Student: The target is a bacterial DUF4440 domain-containing protein, possibly just one domain of it. The site spans helices, strands and loops, mixing aromatic and polar residues.

Its sequence: MNKSKILSFILVSSCLLFADDKAEVEDLVKKHYSYQNNKNWKKFVTTLSSDGTMNGDSNGSFWYLQESTVSAWTEGQEPGNKFNFNPRYIEVDVLEKNKVAVAYYYLVGSYTINGVEKNDYRTRVSQIFVKENGEWKVKSGHFTPLHSGSGIPN

The starting nanobody: QVQLQESGGGLVQAGGSLRLSCAASGSIFSNNVRGWYRQAPGKQRELVAAIMSRDRTFYANSVKGRFTISRDNAANTVYLQMNSLKPEDTAVYYCNVELKHSGVDAIDYWGQGTQVTVSS

Predicted starting complex, target first:
């Protein structure tokens, strides 16, 4: 391979890696909620940073750090709990290639948590991702309730 | 079902100390934030102190250096040690546990409150 072909291959590979970051983070957002919906907690925690996640929930309670273990996400849950979370309109912004990304999306659906039902769950989400050992991980999430407006078509 | 019971409130002179306890009946939740809130007459309920994973703590500026939150997971209990009490600390103190799931709505559990009165 002459030097010109090597350089062209390197440039194409770098462009594919940028596209791979956005696609990988979007895929991770989808998997993150698919695992929760199926109560696959073993796979769910693999989507989380090993340093835990800092989260702000949609009802305005205090920020919290949550460990990335099955027990941290299942302790206190009742067997009748159900989750139906569907991320919509996912936009990914890669802030630093192979290191940091942010996803912006709307989370819609329903849940039953310890007897409390929410049948029309709608939030606007920003979620921070970091790459650890070659894999993207959720690092933080902020969930803002939608009270009004046209952010999500009915 | 989680039920919270506060104890340790009462009347104390300024400069004194009290230790509040909050015992939870039901499961210990490692993914919970445990906190103390207070509400004085005519004021909104305000966060006093919170403790979360890895014993990370938060304190309102008005109580930093005087109050210490701690927990005993084996006893399913959270504590608030209140030193150097001031008349401004007079309030009903509430224990709170917030059950967190994936960043969605928390389920809040509240105690009934315990009165703390600090006389000058």
């Amino acid at each position: 391979m002459n030097k010109s072909k090597i350089l062209s291959f390197i440039l194409v590979s770098s462009c594919l890696l940028f596209a791979d970051d956005k696609a990988e983070v979007e895929d991770l957002v989808k998997k993150h909620y698919s695992y929760q919906n199926n109560k696959n907690w073993k796979k769910f925690v693999t989507t989380l940073s090993s340093d835990g996640t800092m989260n702000g929930d949609s009802n305005g309670s205090f920020w919290y750090l949550q460990e990335s273990t099955v027990s941290a996400w299942t302790e206190g849950q009742e067997p009748g709990n159900k989750f139906n979370f569907n991320p919509r309109y996912i936009e990914v912004d890669v802030l630093e290639k192979n290191k940091v990304a942010v996803a912006y999306y709307y989370l819609v659906g329903s849940y039953t948590i310890n007897g409390v039902e929410k049948n029309d769950y709608r939030t606007r989400v920003s979620q921070i991702f970091v790459k650890e050992n070659g894999e993207w991980k959720v690092k933080s999430g902020h969930f803002t309730p939608l009270h009004s407006g046209s952010g999500i078509p009915n | 079902q989680v039920q919270l019971q506060e104890s340790g409130g009462g009347l104390v002179q300024a400069g004194g100390s009290l230790r509040l306890s909050c015992a939870a009946s039901g499961s210990i939740f490692s993914n919970n934030v445990r906190g103390w809130y207070r509400q004085a007459p005519g004021k909104q309920r305000e966060l006093v102190a919170a403790i979360m994973s890895r014993d990370r703590t938060f304190y309102a500026n008005s109580v930093k250096g005087r109050f210490t939150i701690s927990r005993d997971n084996a006893a399913n209990t959270v504590y608030l040690q209140m030193n150097s009490l001031k008349p401004e600390d007079t309030a009903v103190y509430y224990c709170n546990v917030e059950l967190k799931h994936s960043g969605v709505d928390a389920i809040d559990y509240w105690g009934q409150g315990t009165q703390v009165t600090v006389s000058s």

Tutor: Structures and binding changes here are computed by a model, not measured. Numbering runs sequentially along each chain. Mutations are in the nanobody, and the residues they contact are the target's.

Student: In CDR3, Gly103's backbone hydrogen-bonds to Tyr64, and Ile107 packs against Ile113 and Val116. How does Gly103Asn + Ile107Pro change affinity?

Tutor: Predicted affinity stays about level, so the parent sequence stands. Asn103 trades its bond for one to Gln36 and touches Phe143, while Pro107 keeps both partners. The exchanges may balance.

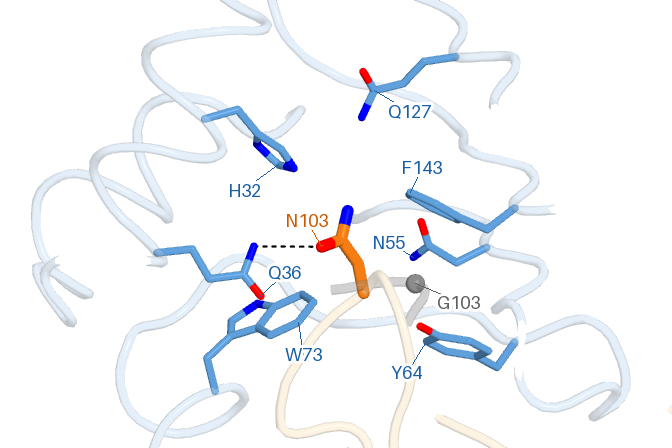
Gly103Asn near target Gln36, Tyr64 and Phe143, with the old side chain gray, the new orange and target residues blue. Each close-up shows one of several predicted models, with close polar atoms joined by dashes; the text counts only contacts that most of the models share.

Student: If the parent acquires Ile107Val alone, at that same hydrophobic patch, which way does binding move?

Tutor: Probably nowhere, the model says, and we keep isoleucine. Valine still reaches Ile113 and Val116, so the extra carbon seems dispensable.

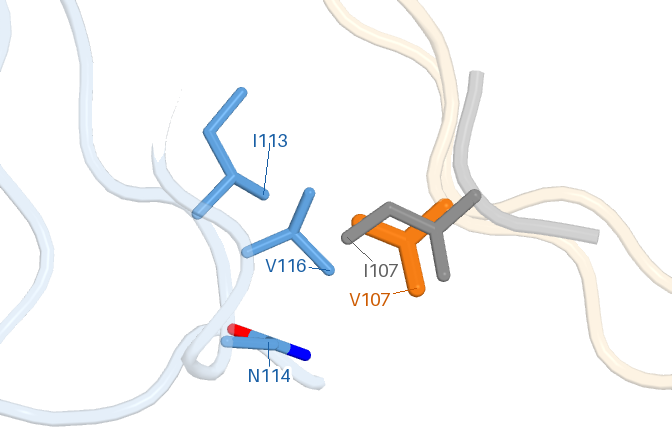
Ile107Val beside target Ile113 and Val116.

Student: CDR3's Lys100 salt-bridges Asp57, bonds to Ser61 and touches Tyr64, while His101 bonds to Gln77. Should I expect Lys100Tyr + His101Tyr to leave binding intact?

Tutor: Expect a large improvement, and this design becomes the parent sequence. Tyr100 lies against Asp57, Gly60 and Tyr64, bonding to the backbone of Ser61 and Phe62. Tyr101 contacts Gln77, Phe83 and Ile113, and its backbone bonds to Gln36. Broader packing plausibly outweighs the lost salt bridge, though neither mutation can be credited separately.

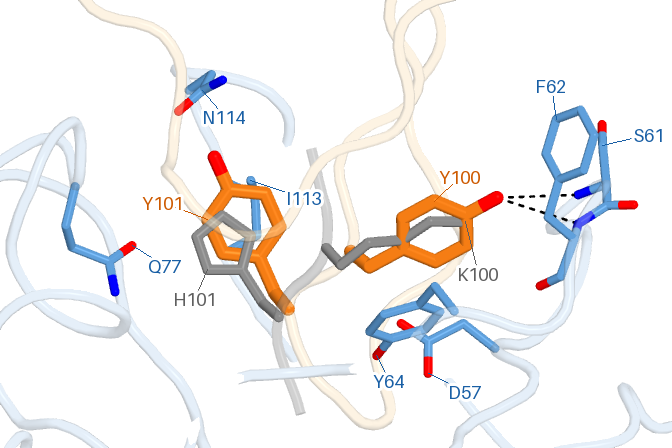
Lys100Tyr + His101Tyr among target Asp57, Tyr64, Gln77 and Ile113.

Student: Gly103's backbone now bonds to Tyr121. What does Gly103Leu do to affinity?

Tutor: It lowers predicted affinity sharply. Leucine meets His32, Phe44, Trp73 and Phe143, but the Tyr121 bond gives way to one with Tyr64. Asparagine is tolerated in the earlier pair, so perhaps this loop now struggles with branched, nonpolar bulk.

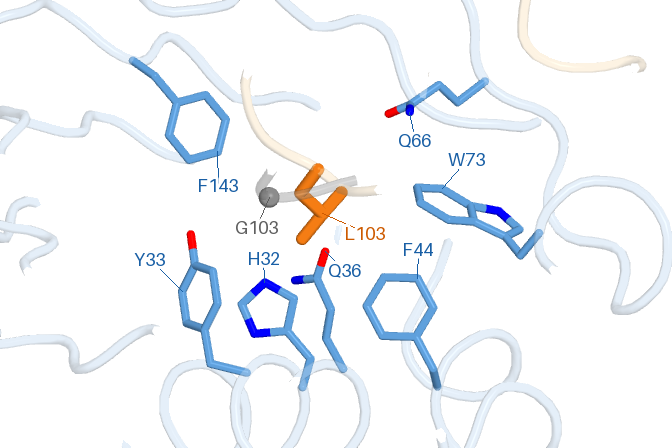
Gly103Leu near target His32, Phe44, Trp73 and Phe143, with the old binder overlaid on the new pose.

Student: CDR2's Phe58 currently has no stable partner, and Ile107 touches Ile113. Where does Phe58Asp + Ile107Val take binding?

Tutor: Far downward, the model suggests. Asp58 finds no partner and Val107 keeps Ile113, so their contacts don't explain it. Valine's earlier neutrality casts suspicion on aspartate, without proving it responsible.

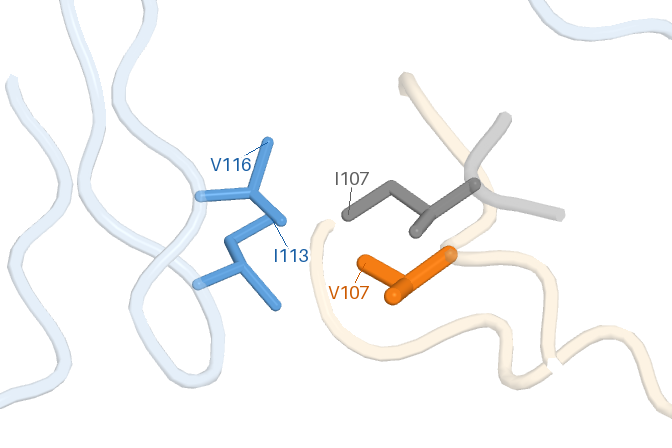
Ile107Val with target Ile113 and Val116.

Student: In CDR1, Ser27 grazes Gly76, while Asn31 touches Gln66 and bonds to Ala72's backbone. Does Ser27Gln + Asn31Trp preserve binding?

Tutor: Predicted binding worsens. Neither newcomer holds a lasting contact, so losing the asparagine's interactions may matter. A large ring offers little unless it finds a surface.

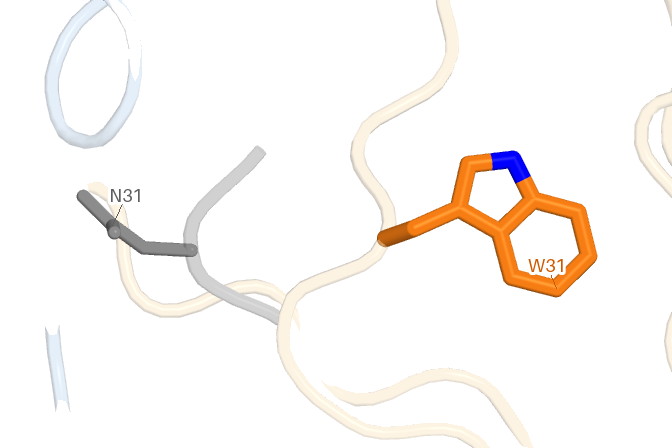
Asn31Trp, with the old binder overlaid on the new pose and no target residue close enough to draw.

Student: CDR2's Arg54 salt-bridges Glu67 and bonds to Asp51's backbone, while Tyr101 packs against Gln77, Phe83 and Ile113. How does Arg54Pro + Tyr101Arg affect affinity?

Tutor: Computed affinity drops steeply, and the pose shifts. Pro54 loses touch with the target, and Arg101 turns toward Ala72, Trp73 and Glu75. Losing either the charge pair or the aromatic packing could be responsible.

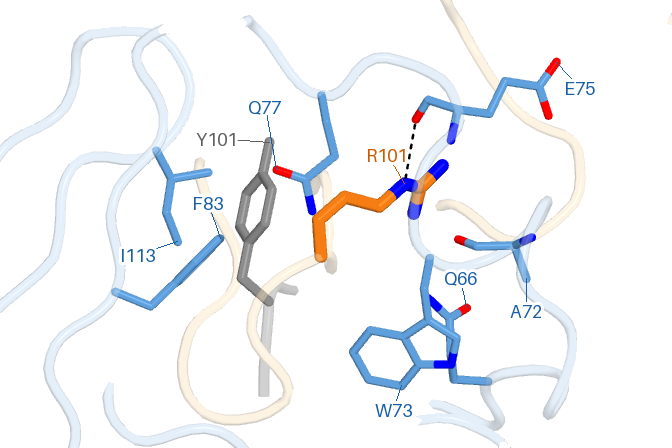
Tyr101Arg near target Ala72, Trp73, Glu75 and Phe83.

Student: CDR3's Asp105 bonds to Ser58, Asn59 and Tyr111 and salt-bridges Lys118. With Gly103 still bonded to Tyr121, suppose the parent acquires Gly103Leu + Asp105Tyr?

Tutor: Predicted binding moves downward, though less than with leucine alone. Leu103 meets Asn55, Trp73 and Phe143, while Tyr105 exchanges the polar network for Ile113 and Val116. That packing might partly compensate, so we can't blame the tyrosine.

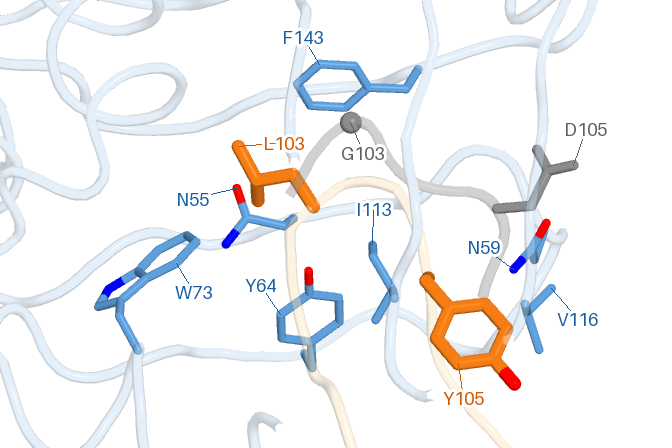
Gly103Leu + Asp105Tyr near target Trp73, Phe143, Ile113 and Val116.

Student: CDR2's Met52 only brushes Phe62 and Trp63. Should I expect Met52Phe to change binding?

Tutor: Yes, for the better in the model, and it joins the parent sequence. Phe52 settles against Phe62. A rigid ring probably fits that aromatic surface better than flexible methionine, even though some contacts elsewhere disappear.

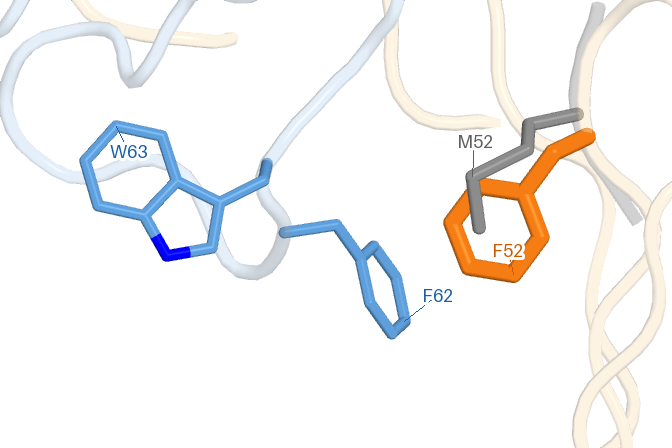
Met52Phe beside target Phe62 and Trp63.

Student: CDR3's Glu98 touches Gly60 and bonds to Ser61's side chain and backbone. How does Glu98Asp change affinity?

Tutor: It greatly lowers predicted affinity. Aspartate still touches Ser61 but makes neither bond. The charge is unchanged, so reach seems to be what counts.

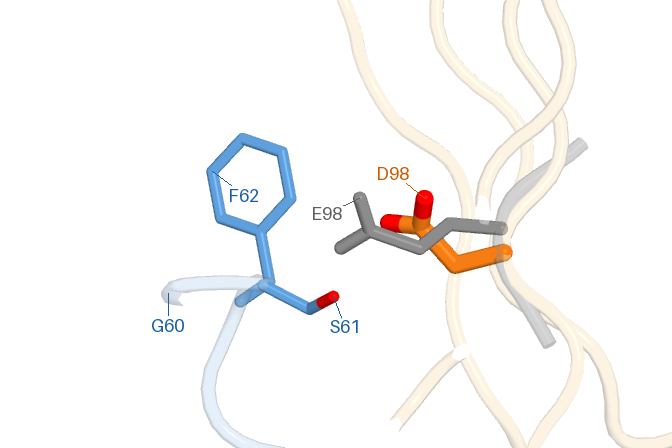
Glu98Asp near target Gly60 and Ser61.

Student: Tyr101 retains its packing and now bonds to Asn114, while Asp105 holds Ser58, Tyr111 and Lys118. Which way does Tyr101Gln + Asp105Pro move binding?

Tutor: Steeply downward, by prediction. Gln101 keeps Gln77 and Phe83 but loses Ile113 and Asn114. Pro105 rests on Asn59, Tyr111 and Tyr121, lacking both a charge and a backbone NH. Either loss could hurt.

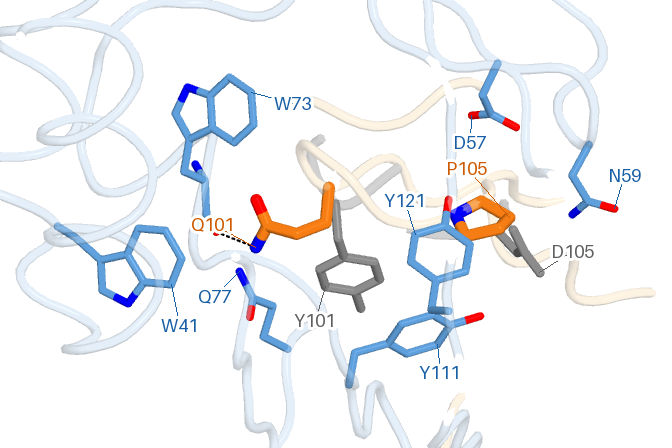
Tyr101Gln + Asp105Pro near target Asn59, Gln77, Tyr111 and Tyr121.

Student: CDR1's Phe29 lies against Trp73, Gly76 and Gln77. Does Phe29Ser leave binding intact?

Tutor: No, modelled binding weakens. Serine bonds to Ala72's backbone and touches Glu75, which apparently cannot replace the ring's broad packing.

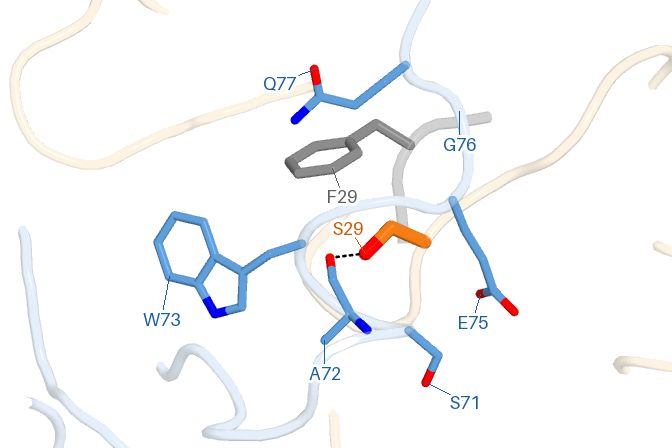
Phe29Ser near target Ala72, Trp73, Glu75 and Gln77.

Student: CDR2's Ser53 bonds to Leu65's backbone. What does Ser53Met do to affinity?

Tutor: Predicted affinity falls heavily. Methionine touches Glu67 but loses that bond, suggesting that this strand favors a small polar partner.

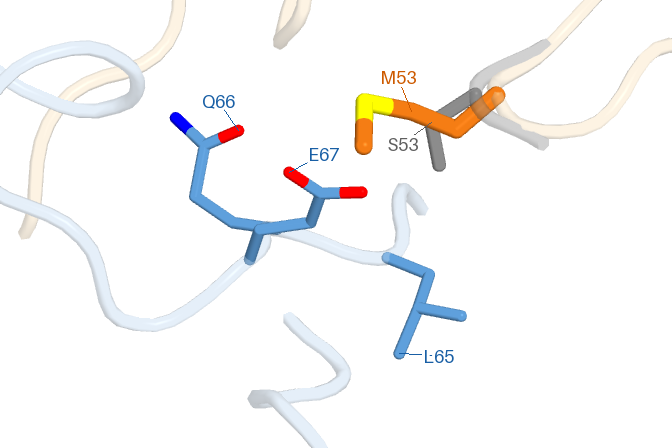
Ser53Met beside target Leu65 and Glu67.

Student: CDR2's Ala50 skims Phe62. If the parent acquires Ala50Thr, where does binding go?

Tutor: A long way down, in the model. Threonine likewise only skims Phe62, so that contact offers no explanation. Its branch might disturb neighboring nanobody residues.

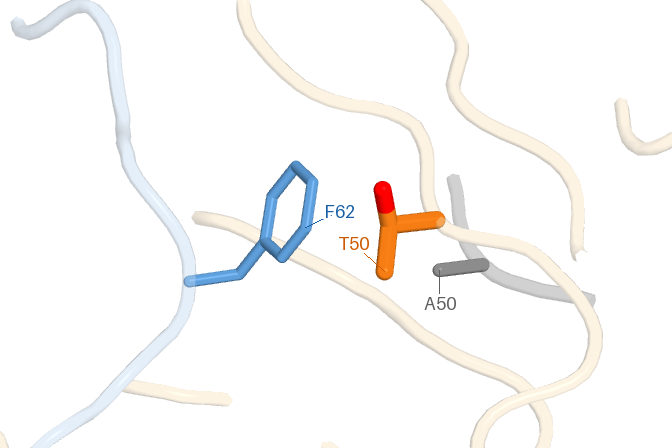
Ala50Thr beside target Phe62.

Student: CDR3's Tyr109 bonds to Asn114. Should I expect Tyr109Arg to change binding?

Tutor: Expect a change much for the worse. Arginine merely grazes Asn114 and Val116. The ring may position the hydrogen bond in a way a flexible chain cannot.

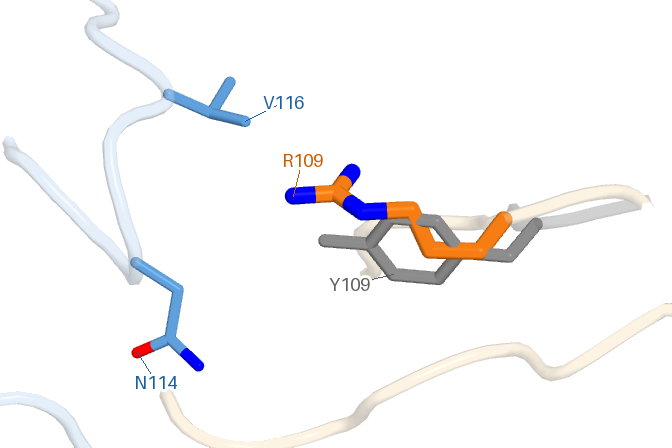
Tyr109Arg near target Asn114 and Val116.

Student: CDR3's Tyr100 packs against Asp57 and Tyr64. How does Tyr100Phe change affinity?

Tutor: It lowers predicted affinity. Phenylalanine keeps both partners and adds Asn55 and Gln66, so the contacts don't explain the decline. The hydroxyl may suit these partly polar surroundings.

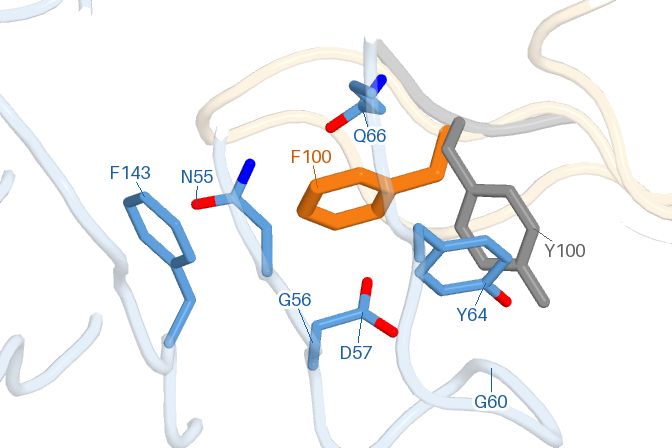
Tyr100Phe among target Asn55, Asp57, Tyr64 and Gln66.

Student: Which design comes out best overall?

Tutor: The one carrying Met52Phe + Lys100Tyr + His101Tyr, predicted to bind far better than the start, with a confidently modelled interface.

Its sequence: QVQLQESGGGLVQAGGSLRLSCAASGSIFSNNVRGWYRQAPGKQRELVAAIFSRDRTFYANSVKGRFTISRDNAANTVYLQMNSLKPEDTAVYYCNVELYYSGVDAIDYWGQGTQVTVSS

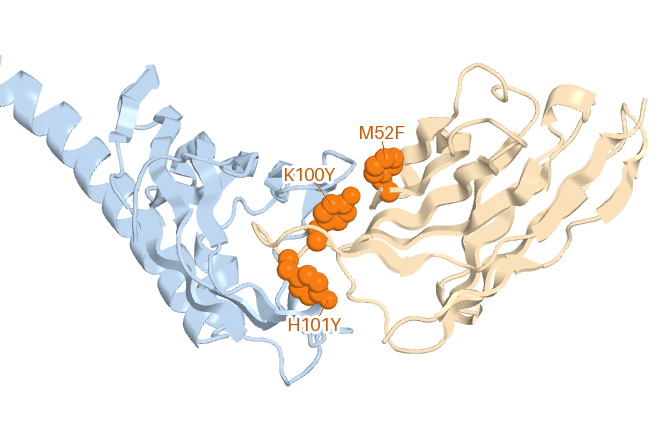
The final complex, with the target pale blue, the nanobody pale orange and side chains differing from the start as orange spheres.

Student: So what does this target want from a binder?

Tutor: The predictions favor well-seated aromatics: nanobody Phe29 against target Trp73, Phe52 against Phe62, Tyr100 against Asp57 and Tyr64, and Tyr101 against Phe83 and Ile113. They also favor precisely placed hydrogen bonds, from nanobody Ser53 to target Leu65, Glu98 to Ser61 and Tyr109 to Asn114. Nanobody Arg54 and Asp105 pair with target Glu67 and Lys118, although their individual worth remains uncertain, and position 107 appears tolerant.

In the nanobody, the predictions argue against leucine at 103, threonine at 50, methionine at 53, shortening Glu98 and removing Tyr100's hydroxyl. Added packing seems a poor bargain when it displaces a well-placed hydrogen bond without covering much new surface.